Interviewer: The target is Bacillota 3-hydroxyacyl-[acyl-carrier-protein] dehydratase FabZ: MLDSNQIKDILPHRQPMSMIDRVLEIKEGEYAIGLKNISVADPIFNGHFPDFHIYPGVLLVESMAQVGAVAILSTEEYKGKYAYFAGIEKAKFKKPVRPGDQLIIESKLIKMRHGLGYAEATCKVDDKIVASAKLSFVIADKLA

The starting nanobody, numbered sequentially, is: EVQLVESGGGLVQAGGSLRLSCVASGIGASVNENAWYRQPPGNERDWVATIAGPFILYADSVKGRFTVSRDNAKNTLYLQMNSLEPEDTATYYCWDLWDDIWGQGTLVTVSS

Designer: All structures and mutation effects here are computed predictions, not measurements.

Interviewer: The binder gets lysine in place of Gly53, which grazes target Ala86, and arginine in place of Leu57, which rests on target Val138. Is that an improvement?

Designer: No, a predicted regression. Lys53 finds no steady partner, and Arg57 hydrogen-bonds to the backbone of target His114, perhaps a poor exchange for hydrophobic contact.

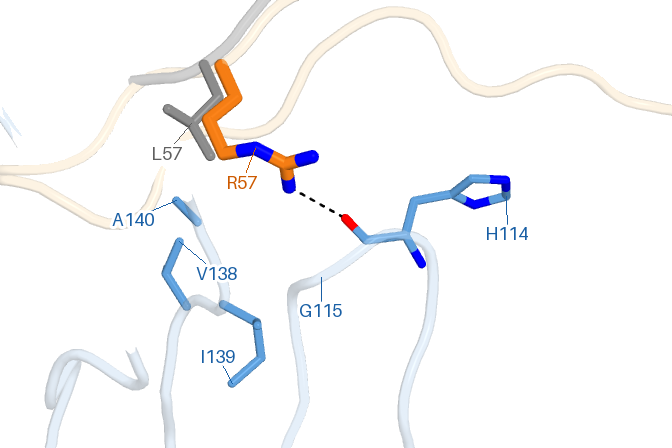
Arginine (orange) in place of Leu57 (gray), with target residues including His114 and Val138 in blue. Each close-up shows one of several predicted models, with close polar atoms joined by dashes; the text goes by what most predictions agree on, which may be fewer bonds.

Interviewer: Where does methionine in place of Asn32, with serine in place of Asp100, stand? Asn32 brushes target Ala86; Asp100 forms salt bridges with target Lys111 and Arg113.

Designer: Behind the start, as modelled. Met32 makes no stable contact and Ser100 only skims Lys111. Losing both bridges is the likely cost.

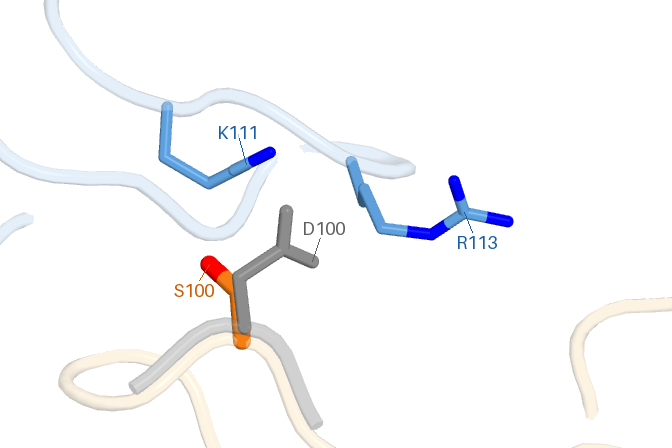
Serine in place of Asp100, with target Lys111 and Arg113.

Interviewer: Take valine in place of Phe55 and isoleucine in place of Leu97. Phe55 touches target Tyr84 and Leu143; Leu97 touches target Lys111, Leu116, Gly117 and Tyr118. A downgrade?

Designer: Yes, a large predicted one. Val55 adds target Val138, but Ile97 loses Lys111, and binder Trp95 and Trp102 lose target Leu116 and Arg113, respectively. Branching nearer the backbone may disturb CDR3.

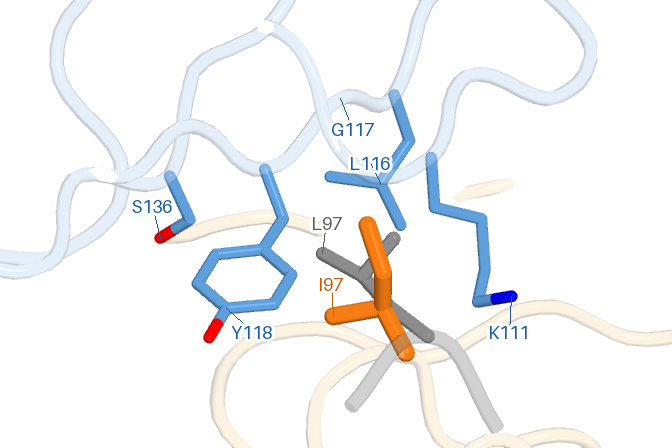
Isoleucine in place of Leu97, with target Lys111, Leu116 and Tyr118.

Interviewer: How does tyrosine in place of Asn32, beside target Ala86, look with aspartate in place of Leu57, against target Val138?

Designer: Poor; predicted binding deteriorates. Tyr32 hydrogen-bonds to Ala86's backbone, but Asp57 loses Val138, whose hydrophobic surface probably disfavors charge.

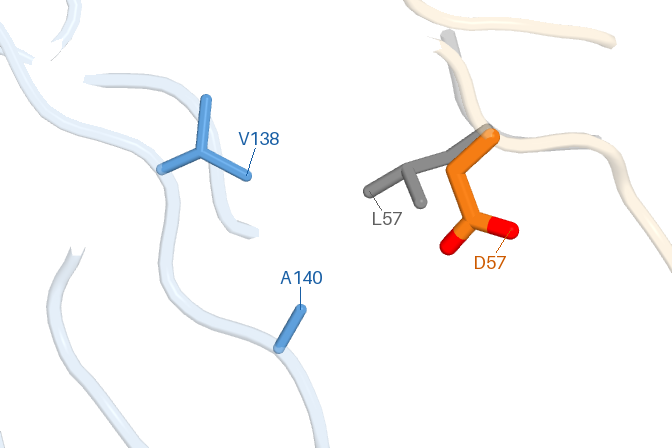
Aspartate in place of Leu57, with target Val138 and Ala140.

Interviewer: Does aspartate in place of Glu33, with tyrosine in place of Phe55, improve things? Glu33 touches target Leu116 and hydrogen-bonds to target Ser136; Phe55 meets target Tyr84 and Leu143.

Designer: Yes, predicted binding improves, making this variant the current lead. Asp33 keeps the hydrogen bond, Tyr55 adds target Val138, and binder Ala52 settles against Leu116. The fit may be closer, though neither mutation can be credited alone.

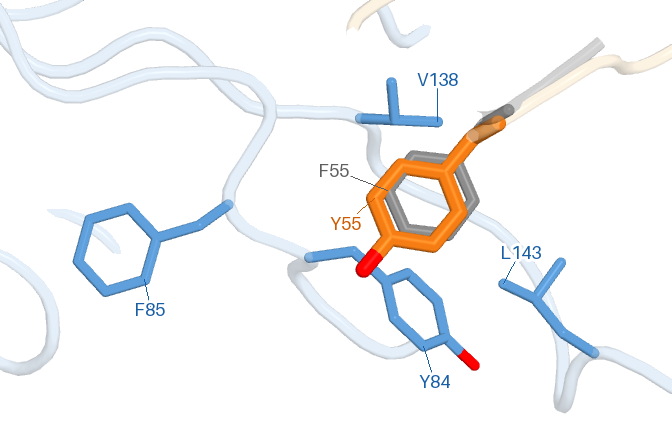
Tyrosine in place of Phe55, with target Tyr84, Val138 and Leu143.

Interviewer: Where does glycine in place of Asn34, with valine in place of Tyr55, rank? Asn34 grazes target Leu116; Tyr55 covers target Tyr84, Val138 and Leu143.

Designer: Behind the current lead in the prediction. Both positions keep their partners, while binder Tyr37 loses its hydrogen bond to target His114. These contacts offer no clear explanation.

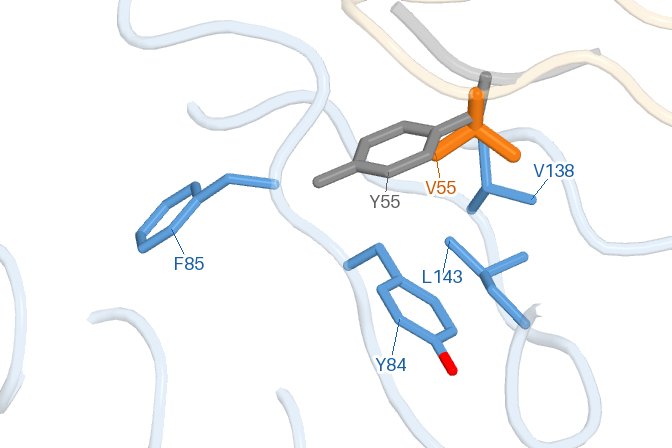
Valine in place of Tyr55, with target Tyr84, Val138 and Leu143.

Interviewer: Is histidine in place of Leu57, which now lies against target Val138 and Ala140, a downgrade?

Designer: Yes, a computed downgrade. His57 only brushes those two and target Leu143. A polar ring probably suits this greasy patch less well.

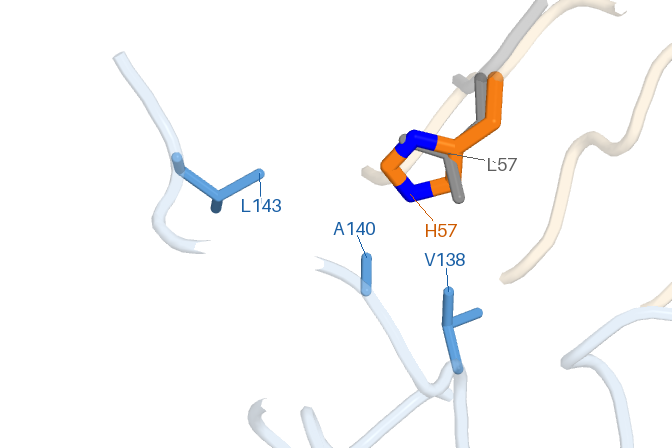
Histidine in place of Leu57, with target Val138, Ala140 and Leu143.

Interviewer: How does tryptophan in place of Gly53 look with alanine in place of Trp98? Gly53 skims target Ala86; Trp98 spans target Glu89, Tyr118, Lys134 and Ser136.

Designer: Very poor; predicted binding falls sharply. No reliable pose emerges, so blaming the lost ring or crowding at 53 is conjecture.

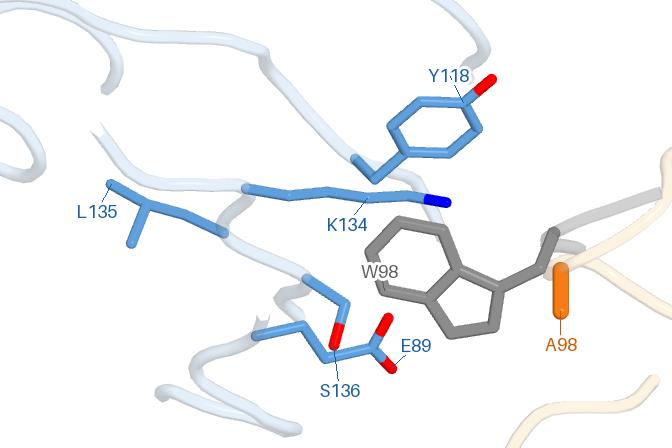
Alanine in place of Trp98, with target Glu89, Tyr118 and Lys134.

Interviewer: Is aspartate in place of Gly53, near target Ala86, an improvement alongside tyrosine in place of Trp95, which contacts target Lys111, Arg113 and Leu116?

Designer: No, a large predicted regression, with the binder's placement uncertain. Position 53 may need glycine's flexibility, or 95 the larger ring.

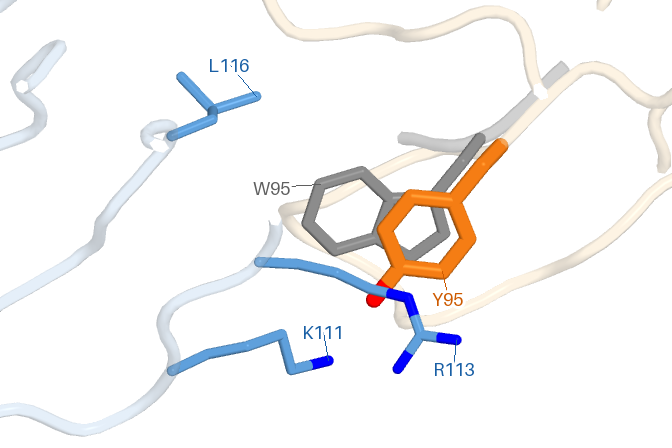
Tyrosine in place of Trp95, with target Lys111, Arg113 and Leu116.

Interviewer: Where does tryptophan in place of both Leu57 and Asp100 stand? Leu57 touches target Val138 and Ala140; Asp100 pairs with target Lys111 and Arg113.

Designer: Far behind, as modelled. Trp57 reaches target Tyr84, Ala140 and Leu143, and Trp100 lies along target Lys111, Met112 and Arg113. But the salt bridges vanish, and binder Trp95 and Leu97 lose Lys111. Bulk apparently cannot replace charge pairing.

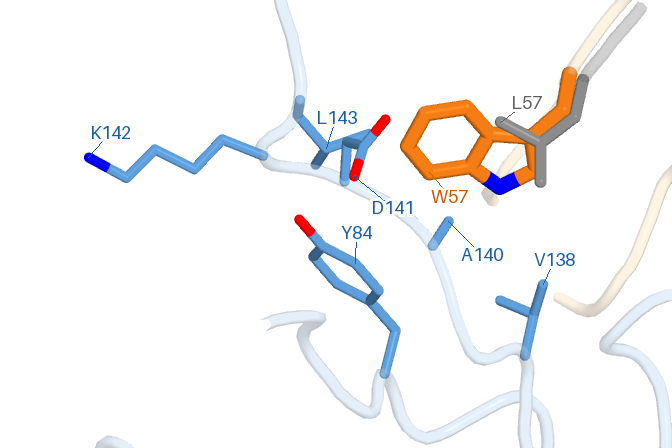
Tryptophan in place of Leu57, with target Tyr84, Ala140 and Leu143.

Interviewer: Should lysine in place of Asn32, currently without a steady target partner, count as a downgrade?

Designer: No, a predicted upgrade, and it becomes the current lead. Lys32, in CDR1, forms a salt bridge with target Glu89. That seemingly outweighs binder Tyr37, Ala52 and Leu57 loosening from target His114, Leu116 and Ala140, respectively.

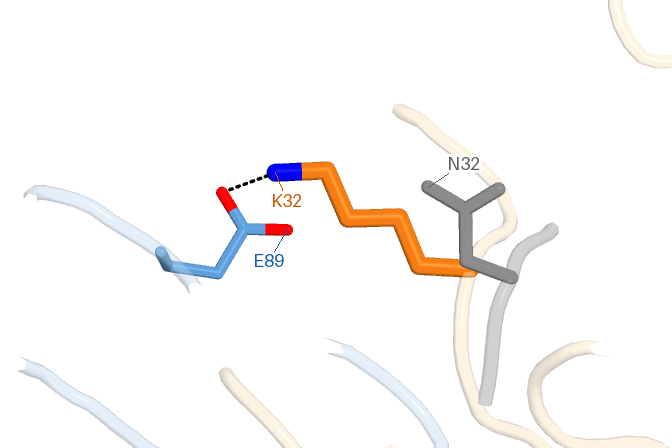
Lysine in place of Asn32, with target Glu89.

Interviewer: How does leucine in place of Asp33 look with serine in place of Thr50? Both originals touch target Leu116, and Asp33 hydrogen-bonds to target Ser136.

Designer: Poor; modelled binding weakens. Leu33 touches Ser136 without bonding, Ser50 hardly reaches Leu116, and binder Lys32 loses its salt bridge. The missing polar links probably outweigh contacts gained elsewhere.

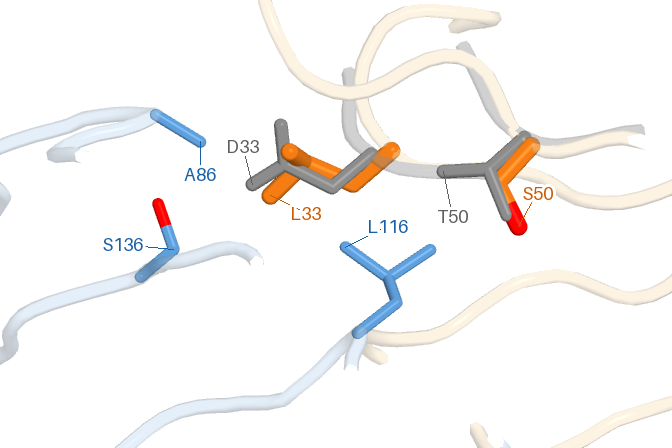
Leucine in place of Asp33 and serine in place of Thr50, with target Leu116 and Ser136.

Interviewer: Does methionine in place of Tyr55, with asparagine in place of Asp99, improve binding? Tyr55 now contacts target Tyr84 and Leu143; Asp99 has no lasting contact.

Designer: Yes, a predicted improvement, carried forward as the current lead. Met55 keeps both partners and adds target Val138, binder Ala52 regains target Leu116, and Asn99 stays unengaged. Flexible methionine may mold to the patch, though either mutation could be responsible.

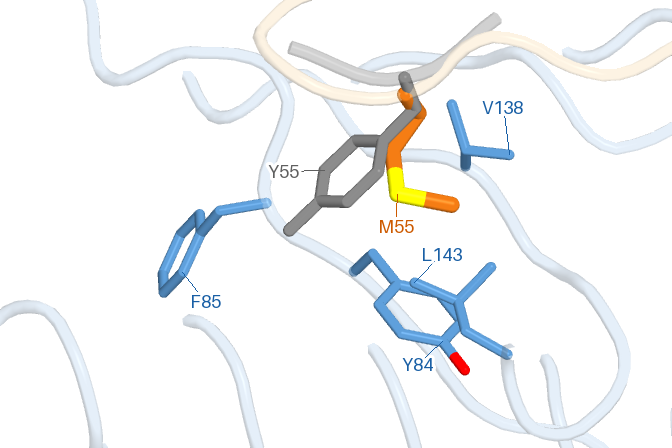
Methionine in place of Tyr55, with target Tyr84, Val138 and Leu143.

Interviewer: Where does methionine in place of Leu97 stand? The leucine nestles against target Lys111, Leu116, Gly117 and Tyr118.

Designer: Behind the current lead, by prediction. Met97 keeps all four partners, and binder Asp33 and Leu57 even gain contact, so the contacts don't explain it.

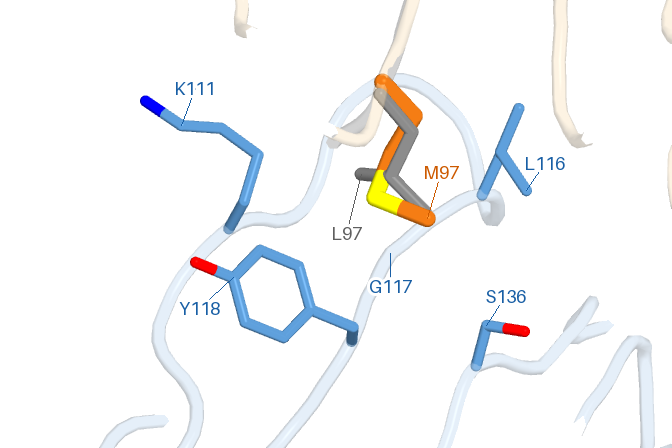
Methionine in place of Leu97, with target Lys111, Leu116 and Tyr118.

Interviewer: Consider alanine in place of Trp98 and histidine in place of Asp100. Trp98 covers target Glu89, Tyr118, Lys134 and Ser136; Asp100 bridges target Lys111 and Arg113. A downgrade?

Designer: Yes, a steep predicted one. Ala98 holds nothing steadily, and His100 merely rests on Lys111. Removing a broad ring and a negative charge probably strips away much of CDR3's grip.

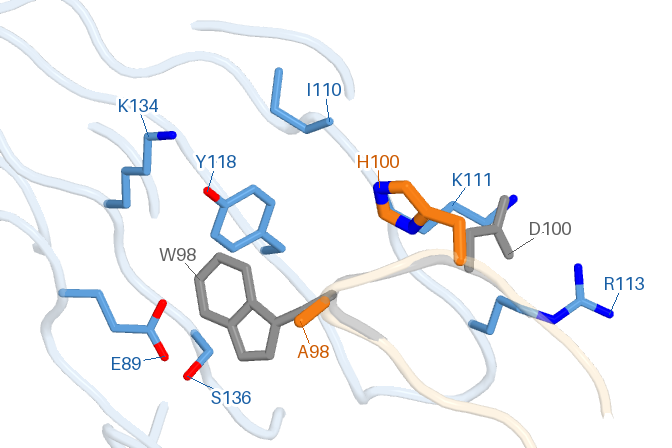
Alanine in place of Trp98 and histidine in place of Asp100, with target Lys111, Arg113 and Tyr118.

Interviewer: How does glycine in place of Leu57 look with phenylalanine in place of Leu97? Leu57 now grazes target Val138 and Ala140; Leu97 meets target Lys111 and Leu116 through Tyr118.

Designer: Very poor; computed binding drops steeply, leaving no trustworthy pose. Phenylalanine might overfill its site, or glycine loosen CDR2.

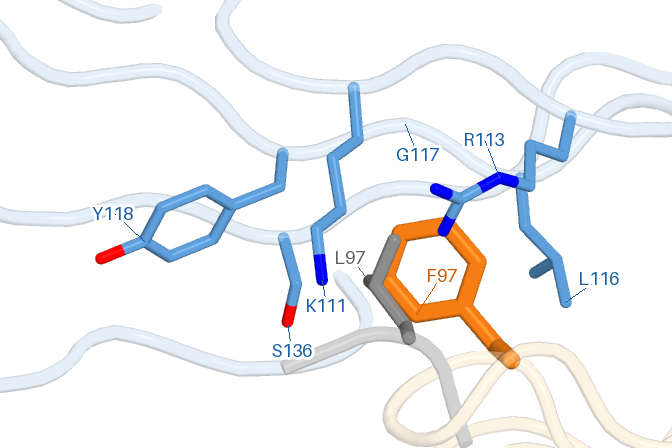
Phenylalanine in place of Leu97, with target Lys111, Leu116 and Tyr118.

Interviewer: Is glycine in place of Asp33, the hydrogen-bond partner of target Ser136, an improvement?

Designer: No, a large predicted regression. Gly33 has no stable contact, and binder Lys32 loses its bridge to target Glu89, although binder Tyr37 bonds to target His114 again. Aspartate may also help position its neighbor.

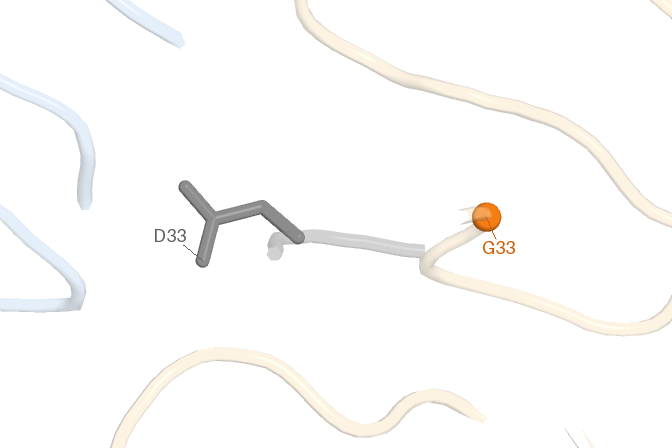
Glycine in place of Asp33, with the old binder overlaid on the new pose.

Interviewer: Where does phenylalanine in place of Asn34, with valine in place of Trp98, stand? Asn34 brushes target Leu116; Trp98 spans target Glu89, Tyr118, Lys134 and Ser136.

Designer: Far behind in predicted binding. Phe34 still only skims Leu116, which binder Ala52 loses, and Val98 retains just Tyr118. Valine is probably too small for that surface.

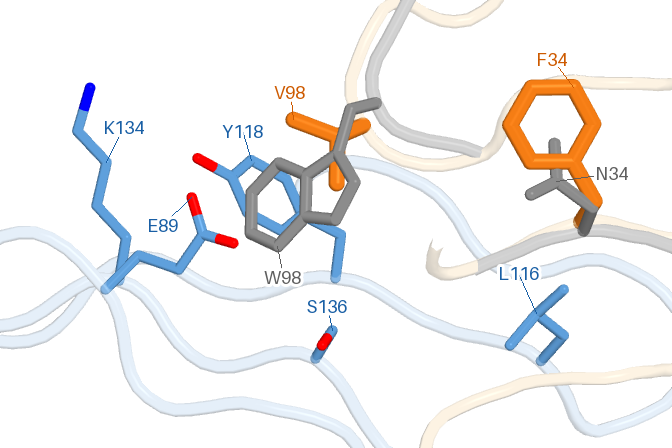
Valine in place of Trp98 and phenylalanine in place of Asn34, with target Leu116, Tyr118 and Lys134.

Interviewer: Which design is best overall?

Designer: The variant carrying Lys32, Asp33, Met55 and Asn99, with a confidently modelled interface and far better predicted binding than the start: EVQLVESGGGLVQAGGSLRLSCVASGIGASVKDNAWYRQPPGNERDWVATIAGPMILYADSVKGRFTVSRDNAKNTLYLQMNSLEPEDTATYYCWDLWNDIWGQGTLVTVSS

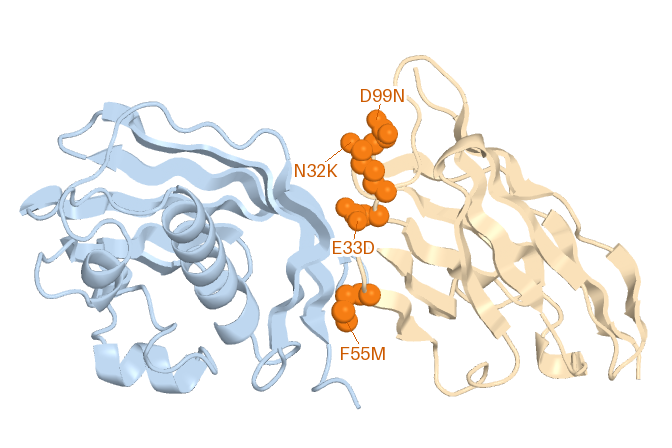
The final complex, target pale blue and binder pale orange, with side chains that differ from the start as orange spheres.

Interviewer: What does this target want from a binder?

Designer: The predictions favor a hydrophobic CDR3 against the target's strands: Trp95 and Leu97 around target Lys111 and Leu116, and broad Trp98 across target Glu89, Tyr118, Lys134 and Ser136. Around that core, they favor an acid at 100 for target Lys111 and Arg113, lysine at 32 for target Glu89, and a short hydrogen-bonding aspartate at 33 for target Ser136. In CDR2, flexible, nonpolar Met55 suits target Tyr84, Val138 and Leu143.

They disfavor shrinking Trp98, reshaping Leu97, removing the acid at 33 or 100, and making 57 polar, though several of these lessons rest on paired mutations.